User: The target is [ribosomal protein bS18]-alanine N-acetyltransferase from Acholeplasma: MIIKASKEYIKKIIEIELDALGHTLGESFFELEMDNPFSRIYLYEKDNEFVGYISLRIVDEKAELLNFGVKKLYQNQGIGQKIFSFVLEELKKEKVKTLILEVRSKNHTAIHFYQKFGGKKIHELKNYYGDDDAHIYLLEVK
The starting antibody Fv: VH: QVQLQESGPGLVAPSQSLSITCTVSGFLFGPSIDNWVRQPPGKGLEWLGMITDYGVTSYNSALKSRLSISKDNSKSQVFLKMNSLHTDDTARYYCAREPVFSGTYWGQGTTLTVSS VL: DIVLTQSPASLSASVGETVTITCRASGNDRNSFAWYQQKQGKSPQLLVYYAYLLSDGVPSRFSGSGSGTQYSLKINSLQPDDFGSYYCQHWYDNLMTFGGGTKLEIK

Co-folded model of the target and the binder:
Amino acid sequence: MIIKASKEYIKKIIEIELDALGHTLGESFFELEMDNPFSRIYLYEKDNEFVGYISLRIVDEKAELLNFGVKKLYQNQGIGQKIFSFVLEELKKEKVKTLILEVRSKNHTAIHFYQKFGGKKIHELKNYYGDDDAHIYLLEVK
Amino acid sequence: QVQLQESGPGLVAPSQSLSITCTVSGFLFGPSIDNWVRQPPGKGLEWLGMITDYGVTSYNSALKSRLSISKDNSKSQVFLKMNSLHTDDTARYYCAREPVFSGTYWGQGTTLTVSS
Amino acid sequence: DIVLTQSPASLSASVGETVTITCRASGNDRNSFAWYQQKQGKSPQLLVYYAYLLSDGVPSRFSGSGSGTQYSLKINSLQPDDFGSYYCQHWYDNLMTFGGGTKLEIK
């Protein structure tokens, strides 16, 4: 079940980020982000637990992915695909034409995932993270 | 709305150092690159360098020995330092933020005059 | 470092005409190529990224094309608001380079 996040879920989002990604955008970031009218944050619930989330922003006909994660115990069960497919349908309803995202060059699983949804690499930022390159993908929303 | 505002000294003597601050306001898209670009009077754009959110920098090779770019994400500020100023460094200095190719936001620029 | 050779340096045209500005890169293996517009007294504004994708709010009479080392910006049916300077820009190996610019003036 996918729900739109609110401030009461910020700690749950941080739990997912730390489990899935090993880092978090932090409580202060999400306090401000929840007041951002361009923000879209969704949670995925399974077994009475929030196990995945996605955060993006929409301005005009463009969207940018901020973070996307599924708890490790729940990975490889199609949950990421369900979350991402839901978001693409929401973007279509809002008349968004493109989604842009960045991914670590060493994250081959995420790159393969985005390519399956038709993502195309449009740029590389060498050593962006200090320890890895960033690949920039563009997805057309059809 | 995302807005960028440069602030700097306006007039500096040759051989001194320049420090310019770019303050970013409004909501921000995720990962971004902050750039410094200058434009001498009546001339074209010259890229000076950039910094990522993770502190990784890159500089124009002709100016690299005189440039230092840093940022403070908690204050949403980006800093340009240029040493050993020469009159040829007289220009309008811009900061620009690229939120991962969804658009580029530019400040209005601040003029630096290097004059003895 | 990549050198961008932009031509012409200046161009005179009338409202309603179609113009093309070109940019040649000394090396390039990707479409990490952009075009900027700068109106007099204003900051540069992004027109085209990834060689052919229009920035938000840019009219469809602007188009970018090219690959490898040769790139073009085409402006169909010039409007009064289109006059100003145009710059190509390339991103390669964490280095950004601008072309020398093209001043587009009303005839």
Where do they meet?

Advisor: The modelled site covers target strands, including Lys62, Glu64 and Ile122 to Leu125, and a loop carrying Lys126 and Tyr128. H: and L: mark the antibody's heavy and light chains, each numbered sequentially; unprefixed residues are the target's. All structures and binding effects here are computed, not measured.

User: What happens with H:p.Phe27Gly, H:p.Leu28Val and H:p.Tyr54His?

Advisor: H:Phe27 rests against Asn36 and Arg57, H:Tyr54 against Tyr128 and Tyr129; H:Leu28 has no steady partner. Predicted affinity is lower, and no reliable pose emerges. Lost aromatic surface may contribute. The starting design stays as the template, our running best.

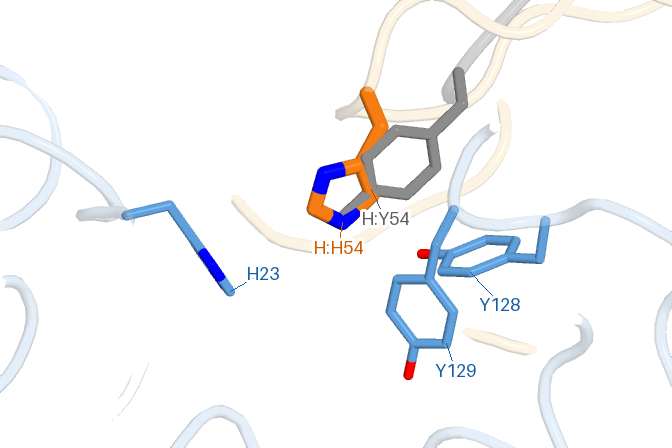
H:p.Tyr54His near His23, Tyr128 and Tyr129, with old side chain gray, new orange and target residues blue. These views use one predicted model apiece and draw its polar contacts as dashes; some don't hold up in repeat predictions, and the text doesn't count them.

User: And H:p.Tyr54Glu, H:p.Val100Leu and L:p.Arg30Asp?

Advisor: H:Tyr54 lies on those two tyrosines, H:Val100 touches Ile100 and Ile136, and L:Arg30 sits near Lys121. Predicted affinity increases, making this the template. H:Glu54 keeps Tyr128, H:Leu100 keeps Ile136, and L:Asp30 has no stable contact. Relieving repulsion with Lys121 may help, even though H:Thr52 loses its hydrogen bond to the Tyr128 backbone.

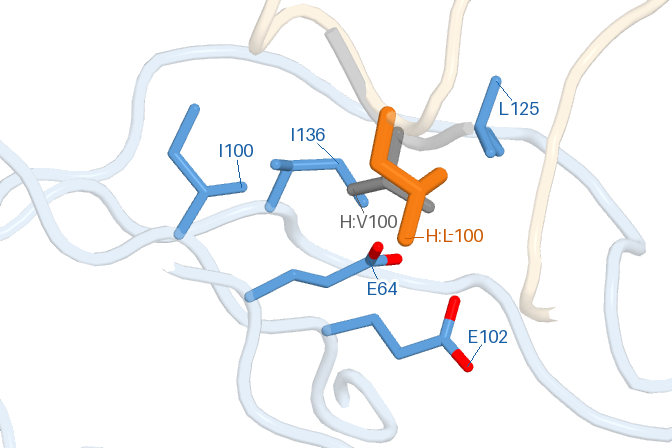
H:p.Val100Leu among Ile100, Leu125 and Ile136.

User: What about H:p.Phe29Leu with H:p.Phe101Leu?

Advisor: In this template, H:Phe29 touches the target's own Phe29, and H:Phe101 touches His123. Predicted affinity is essentially unchanged, so neither is kept. H:Leu29 lies against Arg57, Val59, Lys62 and Glu64, H:Leu101 meets Ile122, and the H:Gly30 backbone bonds to Glu64. These contacts may offset the lost rings.

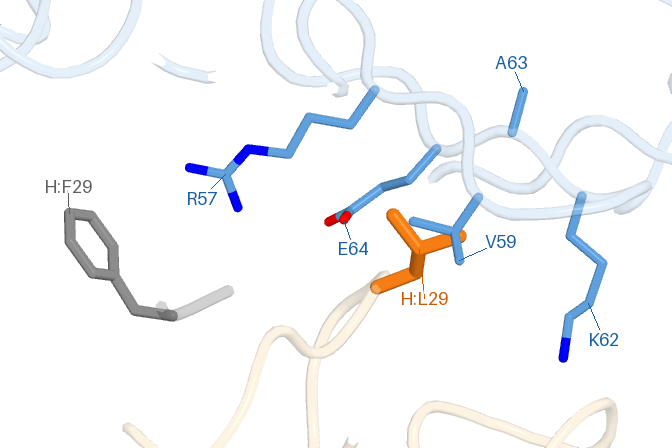
H:p.Phe29Leu near Arg57, Val59, Lys62 and Glu64, with the old binder laid onto the new pose.

User: How do H:p.Thr52Val and H:p.Val56Gly fare?

Advisor: H:Thr52 leans on Tyr128, while H:Val56 grazes Lys126, Asn127 and Tyr128. The pair is predicted to destabilize the complex greatly, leaving its placement uncertain. Losing a hydroxyl and adding flexible glycine could unsettle CDR-H2.

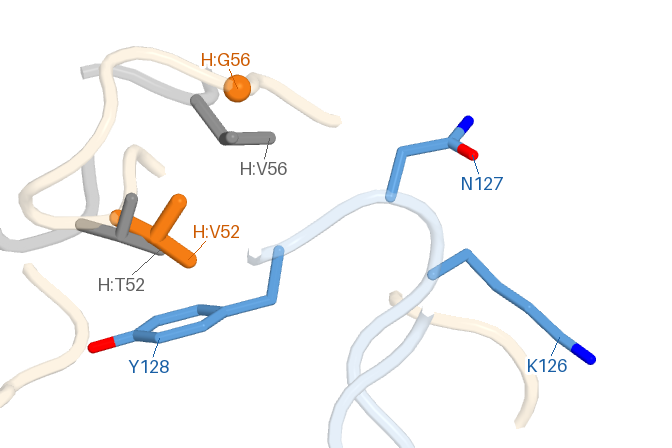
H:p.Thr52Val and H:p.Val56Gly beside Lys126, Asn127 and Tyr128.

User: And H:p.Phe101Leu alone?

Advisor: The ring of H:Phe101, in CDR-H3, lies against His123. This variant is inferior by the score and has no dependable pose. Leucine perhaps covers histidine less well, which suggests that H:Leu29 compensates in the earlier pair.

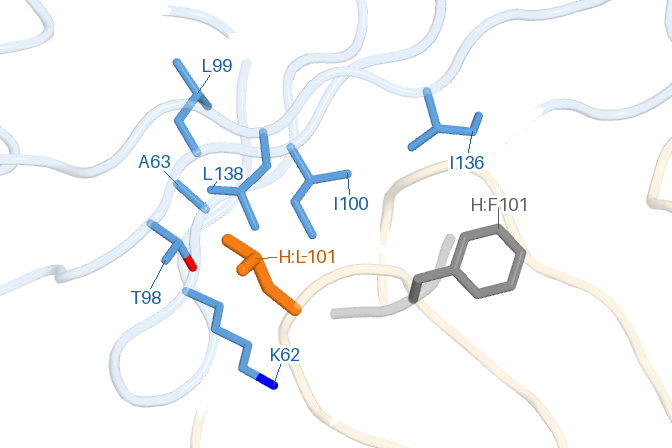
H:p.Phe101Leu near Lys62, Ile100 and Ile136, laid onto the earlier design's pose.

User: What if it comes with H:p.Pro31Asn and L:p.Asn94Ser?

Advisor: Besides the contact of H:Phe101 with His123, H:Pro31 touches Glu102 and L:Asn94 hydrogen-bonds to the Lys126 backbone. Predicted affinity is far lower, with no trustworthy arrangement. The shorter serine might miss that backbone, but this trial cannot apportion the loss.

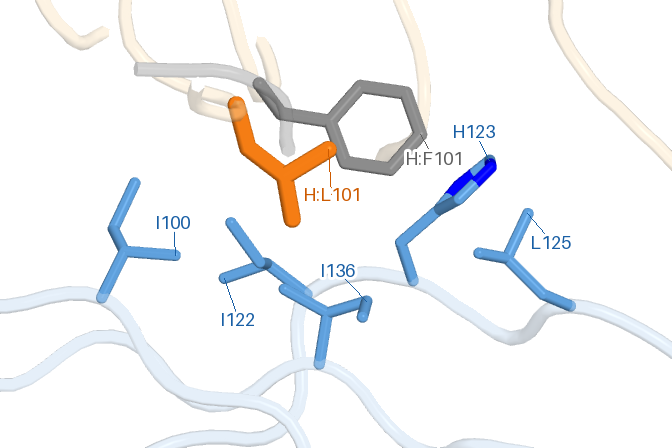
H:p.Phe101Leu near Ile122, His123 and Leu125, laid onto the earlier design's pose.

User: What does L:p.Trp91Ser do?

Advisor: L:Trp91, in CDR-L3, covers His123 and Leu125 and hydrogen-bonds to His123 and the Glu124 backbone. The predicted effect is strongly negative, and the docking becomes unreliable. Serine presumably cannot replace the indole's broad surface and reach.

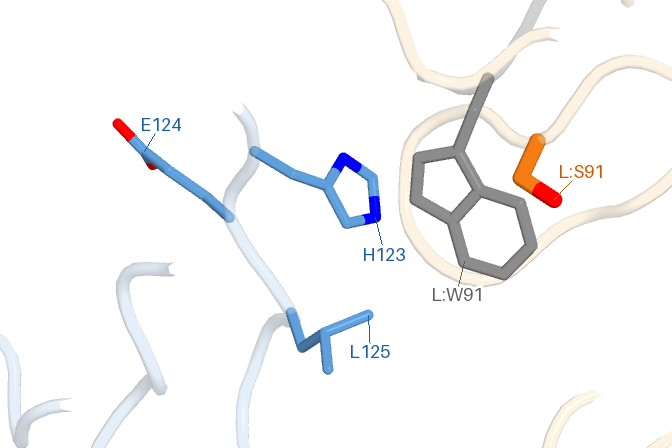
L:p.Trp91Ser beside His123, Glu124 and Leu125.

User: How about H:p.Ser102Thr, H:p.Tyr105Leu and L:p.Tyr50Ile?

Advisor: H:Ser102 contacts Lys62, bonding through its own backbone; L:Tyr50 rests on Ile122; H:Tyr105 has no regular partner. Predicted affinity decreases sharply. With no credible pose, poorer coverage of Ile122 and a distorted CDR-H3 are only possibilities.

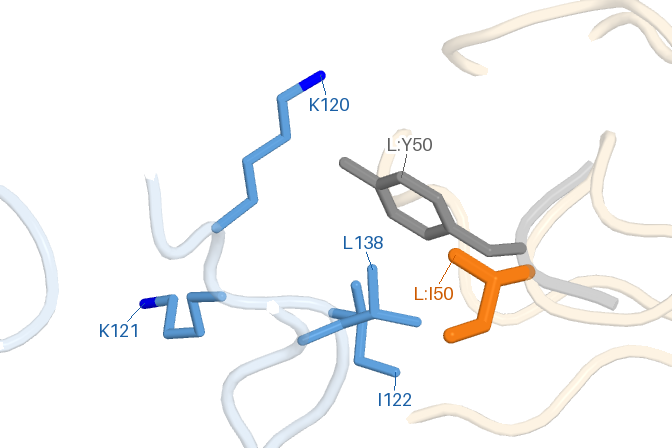
L:p.Tyr50Ile near Lys121, Ile122 and Leu138, laid onto the earlier design's pose.

User: And L:p.Ser55Gln, L:p.Asp56Trp and L:p.Trp91Val?

Advisor: L:Ser55 makes no lasting contact, L:Asp56 touches Lys62 near acidic Asp60 and Glu61, and L:Trp91 holds His123 to Leu125. The variant is inferior by the score, its pose unresolved. Losing the indole at L:91 may again be costly.

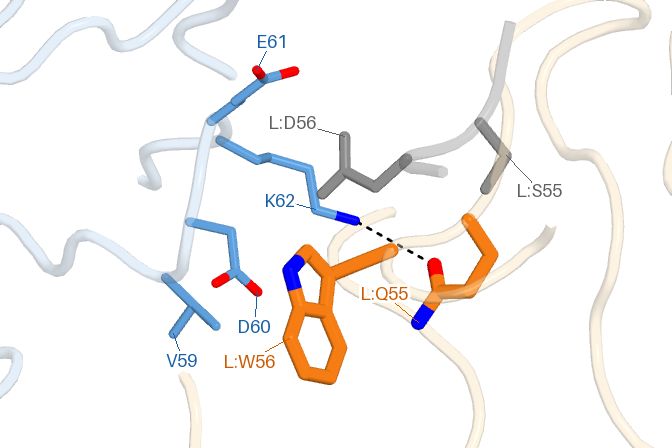
L:p.Asp56Trp and L:p.Ser55Gln near Asp60, Glu61 and Lys62.

User: What comes of L:p.Asn31Gln with L:p.Asp93Gly?

Advisor: L:Asn31 has no consistent partner, and L:Asp93 forms a salt bridge with Lys126. Predicted affinity is higher, and both enter the template. L:Gln31 brushes Ile122, and the L:Gly93 backbone hydrogen-bonds to His123. L:Trp91 gives up its hydrogen bonds and Leu125, which H:Phe101 now touches. New bonds join the H:Leu28 backbone to Arg57 and L:Tyr49 to Thr98. Glycine may let the loop resettle, though neither substitution is tested alone.

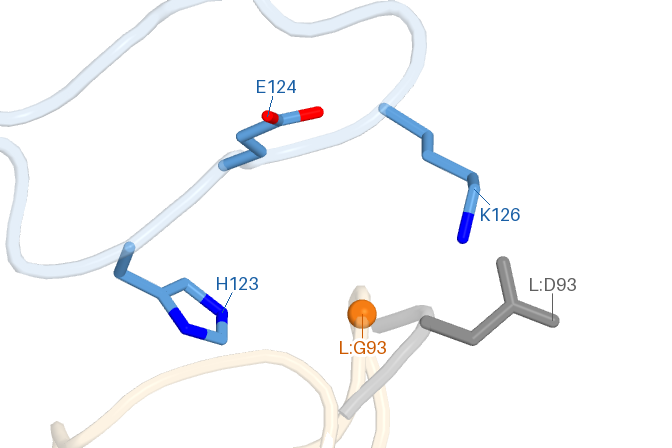
L:p.Asp93Gly near His123, Glu124 and Lys126.

User: What about H:p.Phe27Leu, H:p.Pro31Asp and L:p.Tyr52Leu?

Advisor: H:Phe27 lies along Asn36, Pro37 and Phe38, H:Pro31 touches Glu102, and L:Tyr52 hydrogen-bonds to Glu140. The set is predicted to destabilize the complex severely, and no convincing pose results. Aspartate could be repelled by Glu64 and Glu102, and leucine lacks a hydroxyl for Glu140.

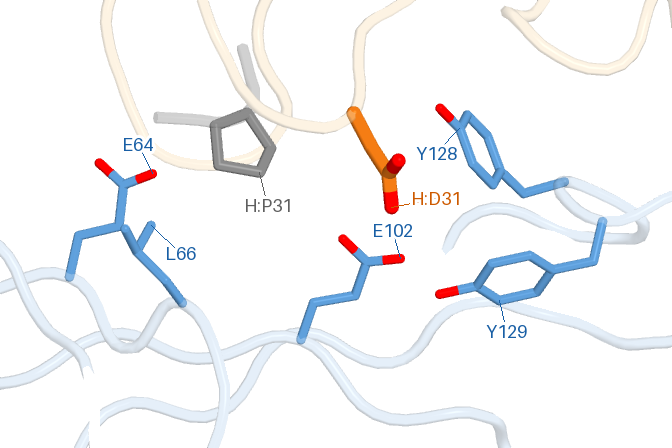
H:p.Pro31Asp near Glu64, Glu102 and Tyr128.

User: And H:p.Gly103His, L:p.Ser32Tyr and L:p.Asp56Lys?

Advisor: H:Gly103 skims Lys62. L:Ser32 pairs backbones with Ile122 and bonds to His123. L:Asp56 forms a salt bridge with Lys62 and bonds to the Glu61 backbone. Predicted affinity is much lower, with the geometry in doubt. The bulkier residues may crowd the interface, and lysine could repel Lys62 despite the nearby acids.

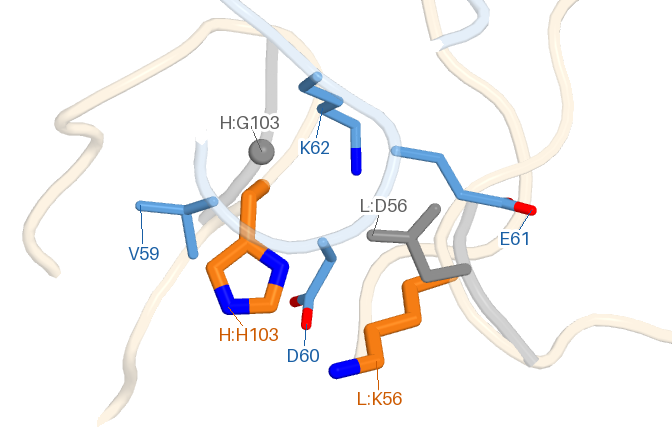
L:p.Asp56Lys and H:p.Gly103His near Asp60, Glu61 and Lys62, laid onto the earlier design's pose.

User: What does H:p.Pro31Asn do by itself?

Advisor: H:Pro31, in CDR-H1, sits against Glu102. The predicted effect is strongly positive, giving a new template. H:Asn31 hydrogen-bonds to Glu64 and Tyr128, and its backbone also bonds to Glu64. H:Leu28 gains Phe38 and Val59, and H:Phe29 gains Lys62, while light-chain contacts with Thr98, Leu138 and the Glu61 backbone lapse. Asparagine likely suits this acidic spot by supplying the backbone NH that proline lacks, without aspartate's charge. Its earlier poor showing may reflect its companions or the different template.

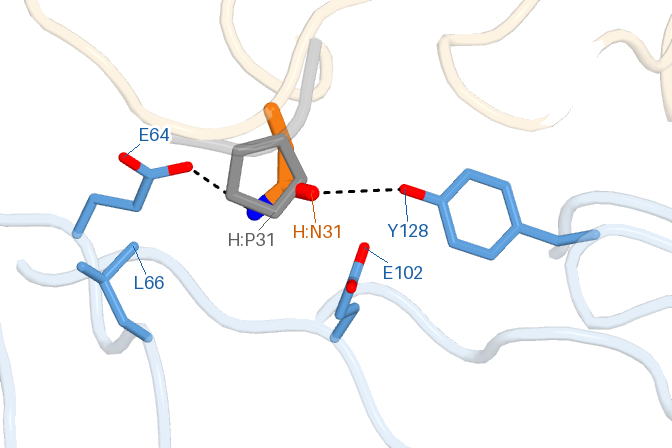
H:p.Pro31Asn among Glu64, Glu102 and Tyr128.

User: And H:p.Asp53Lys, L:p.Ser32Gly and L:p.Trp91Ser?

Advisor: H:Asp53 has no steady contact, L:Ser32 pairs with the Ile122 backbone, and L:Trp91 lies on His123. Predicted affinity decreases steeply, so the template stands. H:Lys53, L:Gly32 and L:Ser91 only graze Tyr128, Ile122 and His123 respectively. H:Asn31 trades a bond with Glu64 for one with Glu102, and H:Gly30 releases Glu64. A looser hold on the Ile122 strand plausibly shifts the interface.

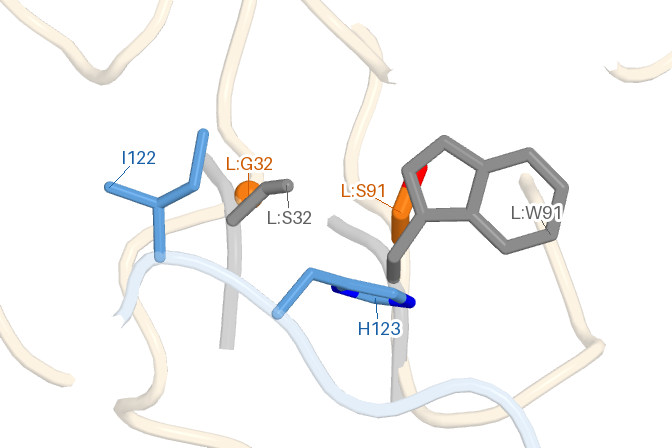
L:p.Ser32Gly and L:p.Trp91Ser beside Ile122 and His123.

User: Which design is best overall?

Advisor: The one carrying H:p.Pro31Asn, H:p.Tyr54Glu, H:p.Val100Leu, L:p.Arg30Asp, L:p.Asn31Gln and L:p.Asp93Gly. It is far superior to the start by the score, with a confidently predicted interface.
Its sequence: VH: QVQLQESGPGLVAPSQSLSITCTVSGFLFGNSIDNWVRQPPGKGLEWLGMITDEGVTSYNSALKSRLSISKDNSKSQVFLKMNSLHTDDTARYYCAREPLFSGTYWGQGTTLTVSS VL: DIVLTQSPASLSASVGETVTITCRASGNDDQSFAWYQQKQGKSPQLLVYYAYLLSDGVPSRFSGSGSGTQYSLKINSLQPDDFGSYYCQHWYGNLMTFGGGTKLEIK

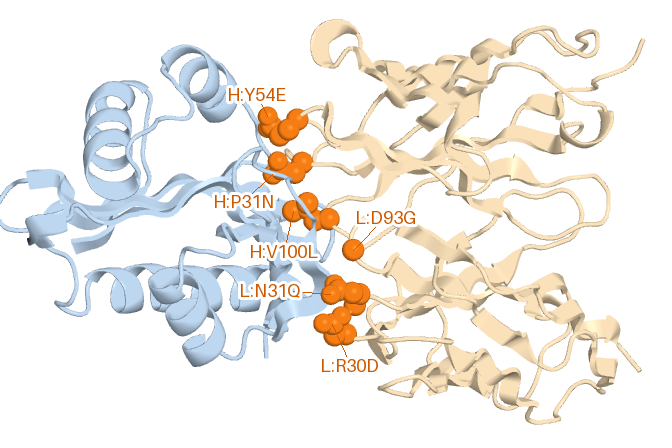
The final complex, target pale blue and binder pale orange, with side chains differing from the start as orange spheres.

User: What does this target want from a binder?

Advisor: The predictions favor neutral hydrogen-bond donors facing Glu64, from H:Asn31 and the H:Gly30 backbone, and aromatic cover for His123, from L:Trp91 and H:Phe101. Single substitutions support H:31, L:91 and H:101; the rest relies on grouped changes and modelled contacts.

Nonpolar side chains suit Val59 (H:Leu28, H:Phe29), Leu125 (H:Ile33), Ile136 (H:Leu100) and Leu138 (L:Leu53), with L:Tyr50 on Ile122 and H:Thr52 and H:Val56 on Tyr128. Small L:Ser32 and L:Gly93 offer backbone bonds to Ile122 and His123. Polar partners complete the interface: L:Gln31 for His123, L:Asn94 for the Lys126 backbone, L:Tyr52 for Glu140 and L:Asp56 for Lys62.

The predictions argue against shrinking the rings over His123 or keeping proline at H:31. More tentatively, they disfavor an acid at H:31, bulk at L:32 or H:103, and positive charge beside Lys62 or Lys121.